Interviewer: What surface does this antibody Fv cover on its target, a single-stranded DNA-binding protein from Saprospiraceae?

Designer: Mostly strands, plus a short stretch of loop, where charged side chains lie among aromatic and aliphatic ones. The structures are models, and every effect on binding is a prediction drawn from them, not a measurement.

Interviewer: Numbering runs sequentially along each chain. The target is: MSTNLDNRVQLQGFLGQDVELREFAQGNKLARLRMATNEFKRATNGQSEKVTIWHNLIAWGQTAETMSDLLRKGHKVSIEGKIAYRQYETKDGEKRSSTEIVVSSFKKLDSEQKAA

The starting antibody, our first baseline, is: VH: QVQLVQSGAEVKKPGASVKVSCKASGYISTYAIINWVRQATGQGLEWMGGMLLIGGIPGYAQKFQGRVTMTTNTAISTAYMELSSLRSEDTAVYYCVRSYDPGLIWDPGEGFDPWGQGTLVTVSS VL: QSVLTQPPSASGTPGQRVTISCSGSSSDLDDYWISWYQQLPGTAPKLLIYSDDKRASGVPDRFSGSKSGTSASLAIGGLQSEDEADYYCAAEDKKKAFNVVFGGGTRLTVL

Predicted structure:
Amino acid sequence: MSTNLDNRVQLQGFLGQDVELREFAQGNKLARLRMATNEFKRATNGQSEKVTIWHNLIAWGQTAETMSDLLRKGHKVSIEGKIAYRQYETKDGEKRSSTEIVVSSFKKLDSEQKAA
Amino acid sequence: QVQLVQSGAEVKKPGASVKVSCKASGYISTYAIINWVRQATGQGLEWMGGMLLIGGIPGYAQKFQGRVTMTTNTAISTAYMELSSLRSEDTAVYYCVRSYDPGLIWDPGEGFDPWGQGTLVTVSS
Amino acid sequence: QSVLTQPPSASGTPGQRVTISCSGSSSDLDDYWISWYQQLPGTAPKLLIYSDDKRASGVPDRFSGSKSGTSASLAIGGLQSEDEADYYCAAEDKKKAFNVVFGGGTRLTVL
């Protein structure tokens, strides 16, 4: 087992959708998830406002399959992985870039709370 | 803005192989798939397979498994489709076309665009 | 999804609305992204509709796509003579990579 400390991300938050699982040739799996993290900042009226940041998570192989088996929308999860950037061109000719976290490990946290 | 430019027409005998090239002019993401679709004269479109550029991962339609090989040369931005053991029913126009795998992008499936101009392969005795 | 069925032909007169169907043989199309292509004689196919109902750039808004149950449809409103072409649907599997099928095609005649 190796850990790349040059590119390491740790996040904890809530899933915004069920895991999308996709099968490639020879049984390789890809999972896609969105996870919300919350920050609080002071609004102009002096009250605390919740700011929600959405993160795109992907996982490959057994991690993908295990996440799909165990995780559902609304679950609280802790993840570890690396940040990755994708670029592609849309059919309209626009270059698009997305930021993703490639999950290497995760833990479902003990939470029965549902996102409201 | 990307264009796919294919190699010229080929005439082959039964039992031979053909290798068609598809060169990308302009940027093409490593998350793209270069697909191959053929069309016999007066017939419909038939997906043969594709190559996901990241990792060099091919996937072939079952009908062509064992006869088709898809490869790339990234240094010259070129994809290839080789079809072996040619038969007369393999006479067709062969297109390359880009897609993105719907699981690898965060937008819904974006279809097949752009298409190469097509390469006529004629198999005759 | 191994077969997509389209009517082999369709026809209409200028100004009419024409609908071309695309049916799955045995399963709900909710697991698939549907796209539509126009092919003029002697040319490569051109993307019209992607993601079930989104128009590609430069495609007139008289072209529209929809999907419900086991069927998808391409509608062409305000039919024009240049719409005479072959039309294909395609399905991309949402769950399995490299699982793509094209419909048999529909030849549209503008009378």
């Amino acid at each position: 087992m190796s850990t790349n400390l040059d590119n390491r991300v740790q996040l904890q938050g809530f899933l915004g959708q069920d895991v999308e699982l996709r099968e490639f040739a020879q049984g390789n799996k890809l999972a896609r998830l969105r996870m919300a993290t919350n920050e609080f900042k002071r609004a102009t009226n002096g009250q605390s406002e919740k700011v929600t940041i959405w993160h795109n998570l992907i996982a490959w192989g057994q991690t993908a399959e295990t996440m799909s088996d165990l995780l559902r929308k609304g679950h609280k999860v802790s993840i570890e992985g690396k940040i990755a950037y994708r670029q592609y061109e849309t059919k309209d000719g626009e270059k698009r870039s997305s930021t993703e976290i490639v999950v290497s490990s995760f833990k479902k946290l003990d939470s029965e709370q549902k996102a409201a | 803005q990307v264009q796919l430019v294919q190699s010229g027409a080929e005439v082959k005998k039964p039992g031979a192989s053909v290798k068609v090239s598809c060169k990308a002019s302009g940027y093409i993401s490593t998350y793209a798939i270069i697909n191959w679709v053929r069309q016999a004269t007066g017939q419909g479109l038939e997906w043969m397979g594709g190559m996901l550029l990241i990792g060099g991962i091919p996937g072939y339609a079952q009908k062509f498994q064992g006869r088709v090989t898809m490869t790339t040369n990234t240094a010259i931005s070129t994809a290839y489709m080789e079809l072996s053991s040619l038969r007369s029913e393999d006479t067709a126009v062969y297109y390359c076309v880009r897609s993105y795998d719907p699981g690898l992008i965060w937008d819904p499936g974006e279809g097949f665009d752009p298409w190469g101009q097509g390469t006529l392969v004629t198999v005759s005795s | 999804q191994s077969v997509l069925t389209q009517p082999p032909s369709a026809s209409g007169t200028p100004g009419q609305r024409v609908t071309i169907s695309c049916s799955g043989s045995s399963s709900d199309l909710d697991d698939y992204w549907i796209s539509w292509y126009q092919q003029l004689p002697g040319t490569a196919p051109k993307l019209l509709i992607y993601s079930d109902d989104k128009r590609a750039s430069g495609v007139p808004d008289r072209f529209s796509g929809s999907k419900s149950g086991t069927s998808a449809s391409l509608a062409i409103g305000g039919l024009q003579s240049e719409d005479e072409a072959d039309y294909y649907c395609a399905a991309e599997d949402k769950k399995k990579a490299f699982n793509v099928v094209f419909g048999g095609g529909t030849r549209l005649t503008v009378l």

What does heavy-chain Trp106 to Met, in CDR-H3, do?

Designer: It is predicted to impair binding. Tryptophan rests against target Arg32, Arg34, Asn56 and Glu100, and hydrogen-bonds to that glutamate. Methionine cannot be placed reliably, so its contacts are uncertain, but losing the broad ring probably matters. Trp106 stays.

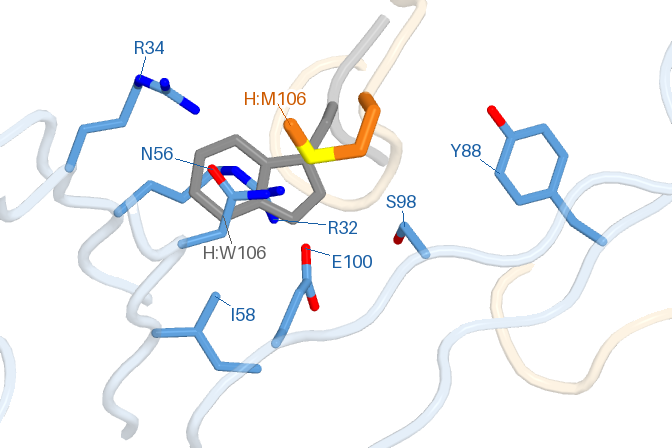
Heavy-chain Trp106 to Met near target Arg32, Arg34, Asn56 and Glu100, with the old side chain gray, the new one orange and target residues blue. Each close-up shows one of several predicted models, with close polar atoms joined by dashes; the text goes by what most predictions agree on, which may be fewer bonds.

Interviewer: What about heavy-chain Gly103 to Leu with Gly109 to Glu, in the same loop?

Designer: This mutant is predicted to bind more tightly. Gly103 offers only a backbone hydrogen bond to target Arg32, whereas leucine packs against Glu20, Leu21, Arg22 and Arg32. Glu109 turns an idle position into a contact with target Thr90, plus hydrogen bonds and a salt bridge to Lys91. Either mutation could be responsible, and both enter the baseline.

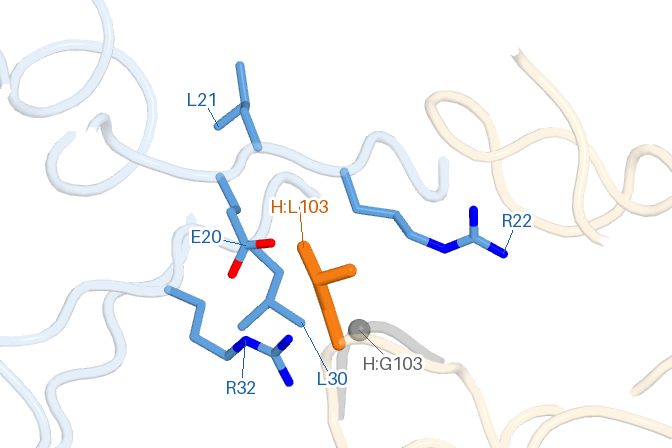
Heavy-chain Gly103 to Leu beside target Glu20, Leu21, Arg22 and Arg32.

Interviewer: And heavy-chain Asp101 to Gln with Leu103 to Asp?

Designer: They are predicted to impair binding severely. Glutamine reduces a salt bridge with target Arg22 to a hydrogen bond and loses the packing on Phe24. Asp103 gives up all of leucine's packing, making just a backbone bond to target Arg32. Both losses plausibly hurt, and neither mutation is kept.

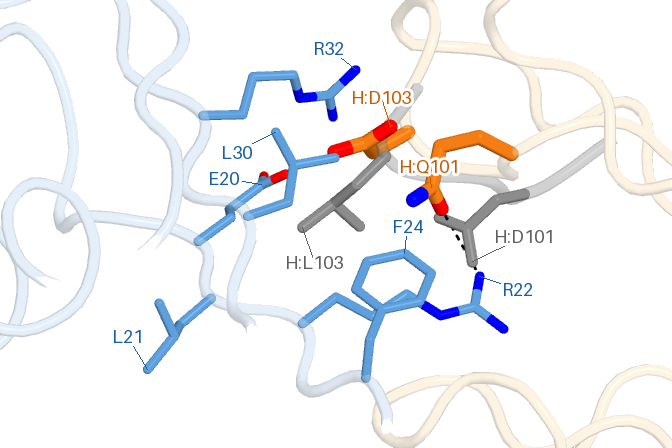
Heavy-chain Asp101 to Gln and Leu103 to Asp near target Glu20, Arg22, Phe24 and Arg32.

Interviewer: Suppose heavy-chain Glu109 goes to Trp, and light-chain Glu92, in CDR-L3, to Asp?

Designer: Predicted binding hardly moves, so the baseline stands. Tryptophan loses the salt bridge to target Lys91 but lies against Thr90 and Lys91 and hydrogen-bonds to the Glu89 backbone, perhaps in compensation. The shorter light-chain acid still pairs with target Arg22.

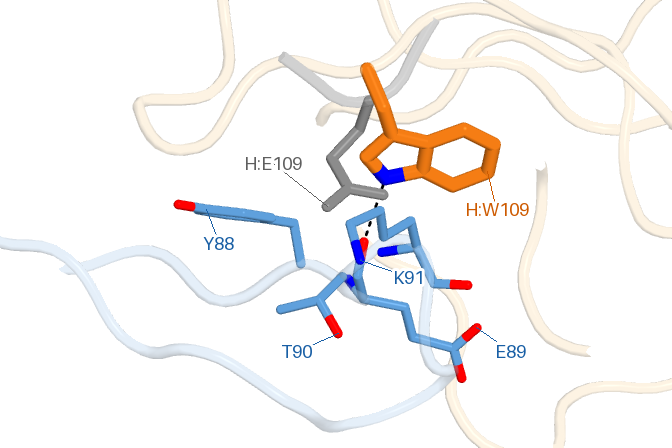
Heavy-chain Glu109 to Trp beside target Glu89, Thr90 and Lys91.

Interviewer: How about heavy-chain Leu104 to Ile with light-chain Lys95 to Ile?

Designer: The pair is predicted to be harmless, without earning a place. Ile104 retains the contacts with target Leu30, Trp60 and Arg86 and adds Phe24. Light-chain Ile95 adds packing on target Glu23 while preserving their backbone-to-backbone hydrogen bond, which needs no particular side chain.

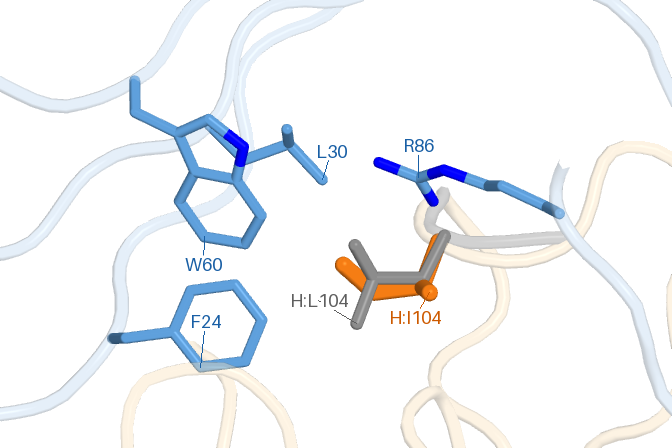
Heavy-chain Leu104 to Ile among target Phe24, Leu30, Trp60 and Arg86.

Interviewer: What happens with heavy-chain Ile105 to Val?

Designer: The mutation is computed to be neutral and is left out. Both residues touch target Tyr88 and bond to Arg32 through the backbone, so isoleucine's extra carbon seems dispensable.

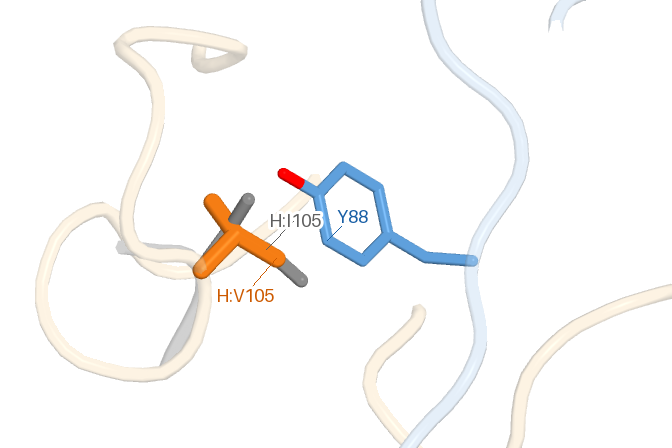
Heavy-chain Ile105 to Val next to target Tyr88.

Interviewer: And heavy-chain Tyr31 to His, in CDR-H1?

Designer: Binding is predicted to stay much the same. Either ring lies against target Arg86. Histidine adds a hydrogen bond to target Glu100, with no evident benefit, so tyrosine remains.

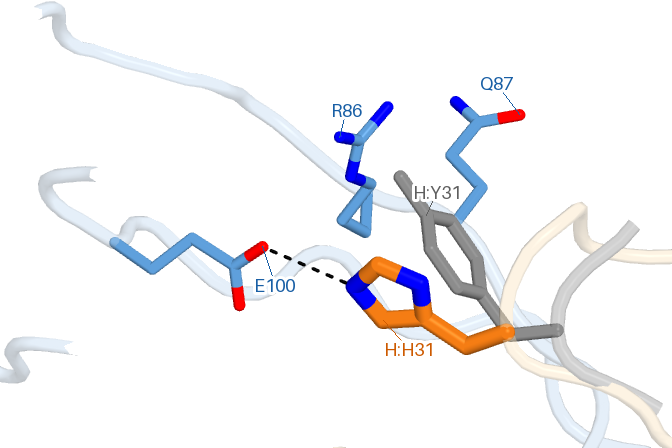
Heavy-chain Tyr31 to His near target Arg86 and Glu100.

Interviewer: What of heavy-chain Leu104 to Phe with Glu109 to Pro?

Designer: That combination is computed to be unfavorable and is dropped. Phenylalanine keeps leucine's contacts and adds packing on target Phe24 and Arg86, but proline forfeits glutamate's whole hold on Thr90 and Lys91. Proline, with neither a charge nor a backbone NH, is the likelier cause, though the ring could contribute.

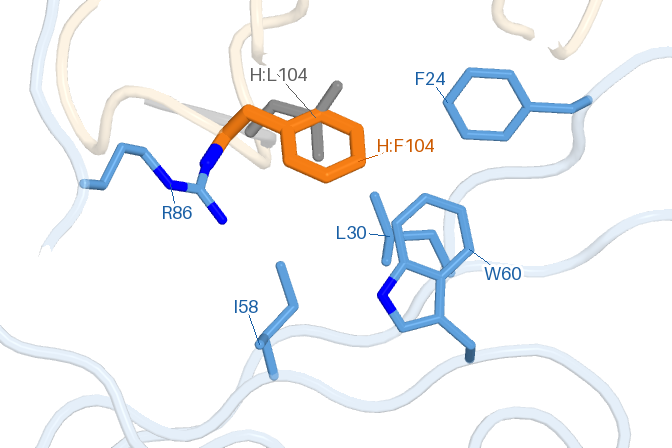
Heavy-chain Leu104 to Phe among target Phe24, Leu30, Trp60 and Arg86.

Interviewer: How does heavy-chain Tyr27 to Ser fare alongside Ile105 to Val?

Designer: The mutant is predicted to bind about as well as the baseline, which stands. Valine again matches isoleucine's contacts. In CDR-H1, serine loses tyrosine's packing on target Gln87, Tyr88 and Lys95 and its bond to the Gln87 backbone. The contacts don't explain why that costs so little.

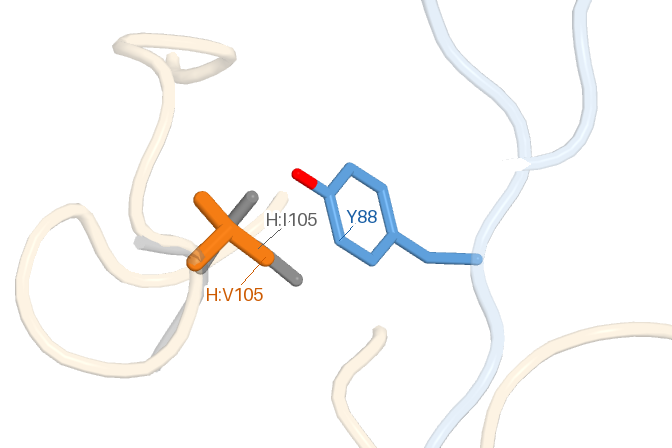
Heavy-chain Ile105 to Val beside target Tyr88.

Interviewer: And heavy-chain Asp107 to Glu?

Designer: It is predicted to be harmless but no help, so aspartate stays. Both acids form a salt bridge with target Arg96, which apparently accepts either length.

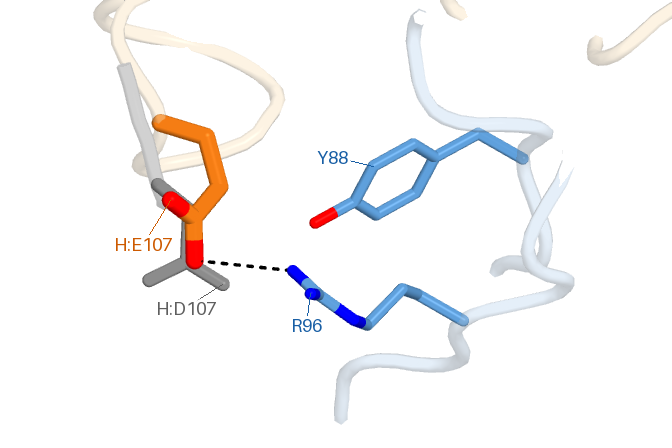
Heavy-chain Asp107 to Glu near target Tyr88 and Arg96.

Interviewer: What about heavy-chain Leu103 to Ile with Gly111 to Ala?

Designer: This mutant is predicted to bind more weakly and is set aside. Isoleucine trades target Leu21 for Leu30 and gains a backbone bond to Arg32. Gly111 only grazes target Lys91, and alanine makes no lasting contact. Earlier branching at 103 or a stiffer backbone at 111 might disturb the loop, but the two cannot be separated.

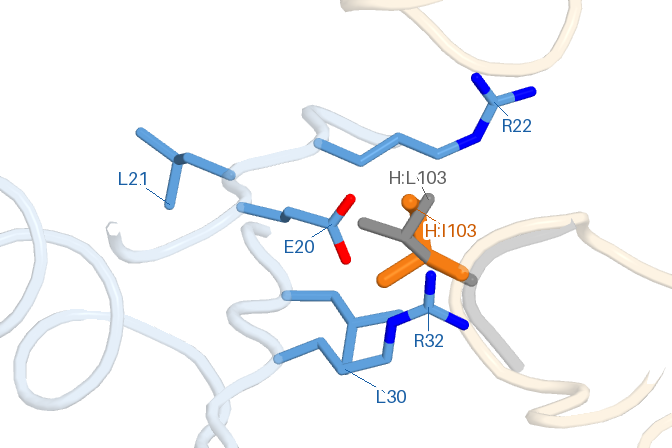
Heavy-chain Leu103 to Ile beside target Glu20, Leu21, Arg22, Leu30 and Arg32.

Interviewer: And heavy-chain Asp101 to Glu?

Designer: That is predicted to improve binding, and it joins the baseline. Glutamate preserves the salt bridge to target Arg22 and the packing on Arg22 and Phe24, while also reaching Leu30. The similarly long glutamine makes none of that packing in its mutant, so charge and reach probably work together.

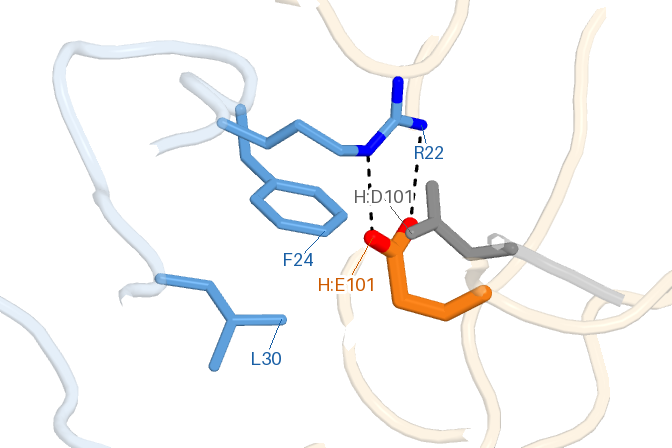
Heavy-chain Asp101 to Glu beside target Arg22, Phe24 and Leu30.

Interviewer: What do heavy-chain Ile54 to Val and Ile57 to Leu do in CDR-H2?

Designer: Together they are computed to be neutral, and neither is adopted. The smaller Val54 nearly loses touch with target Trp60, while position 57 shifts from Phe24 to Trp60, possibly making up for it.

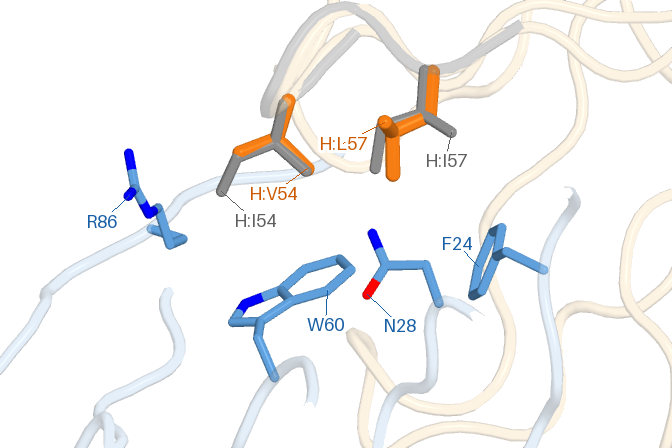
Heavy-chain Ile54 to Val and Ile57 to Leu near target Phe24 and Trp60.

Interviewer: And light-chain Ser57 to Gly, in CDR-L2?

Designer: No real change in binding is predicted, so serine stays. Its packing against target Asp92 gives way to a backbone hydrogen bond with the same residue, seemingly an even trade.

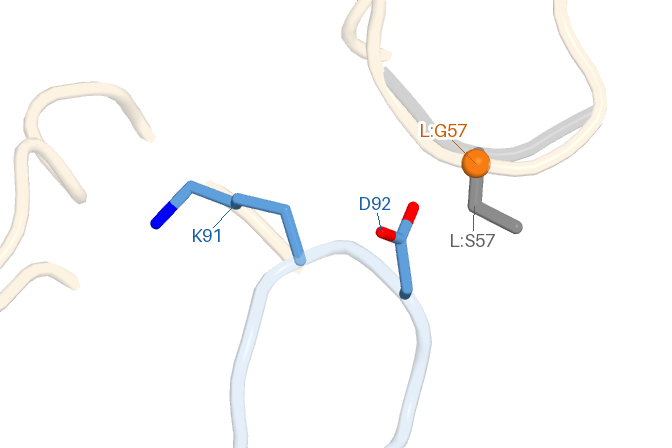
Light-chain Ser57 to Gly near target Lys91 and Asp92.

Interviewer: Which design comes out best overall?

Designer: The one carrying heavy-chain Asp101 to Glu, Gly103 to Leu and Gly109 to Glu. It is predicted to bind much more tightly than the start, with moderate confidence in the modelled interface. Its sequence is: VH: QVQLVQSGAEVKKPGASVKVSCKASGYISTYAIINWVRQATGQGLEWMGGMLLIGGIPGYAQKFQGRVTMTTNTAISTAYMELSSLRSEDTAVYYCVRSYEPLLIWDPEEGFDPWGQGTLVTVSS VL: QSVLTQPPSASGTPGQRVTISCSGSSSDLDDYWISWYQQLPGTAPKLLIYSDDKRASGVPDRFSGSKSGTSASLAIGGLQSEDEADYYCAAEDKKKAFNVVFGGGTRLTVL

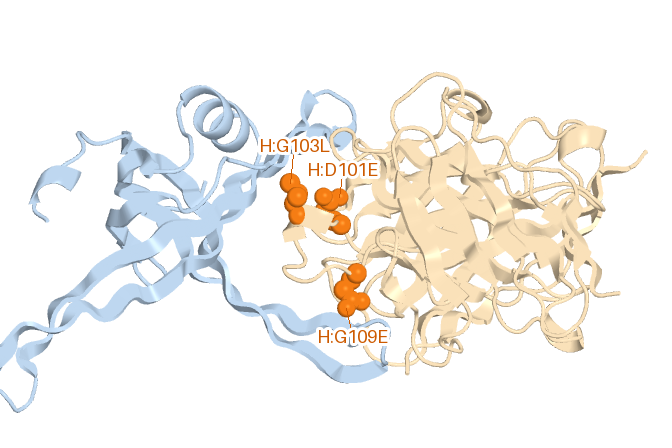
The final complex, with the target pale blue, the antibody pale orange and side chains that differ from the start as orange spheres.

Interviewer: So what does this target want from a binder?

Designer: The predictions favor a CDR-H3 that combines acids with nonpolar packing. On the heavy chain, that means glutamate at 101 for target Arg22, either acid at 107 for Arg96, and glutamate at 109 for Lys91, where tryptophan also seems tolerated. They favor leucine at 103 against target Glu20 through Arg22, leucine or isoleucine at 104 against Leu30 and Trp60, isoleucine or valine at 105 against Tyr88, and tryptophan at 106 against Arg32 and Asn56. Light-chain CDR-L3 supports this with an acid at 92 for target Arg22 and backbone bonds to Arg22 and Glu23.

On the heavy chain, the predictions argue against Met106 and against three pairings: Gln101 with Asp103 above all, Phe104 with Pro109, and Ile103 with Ala111.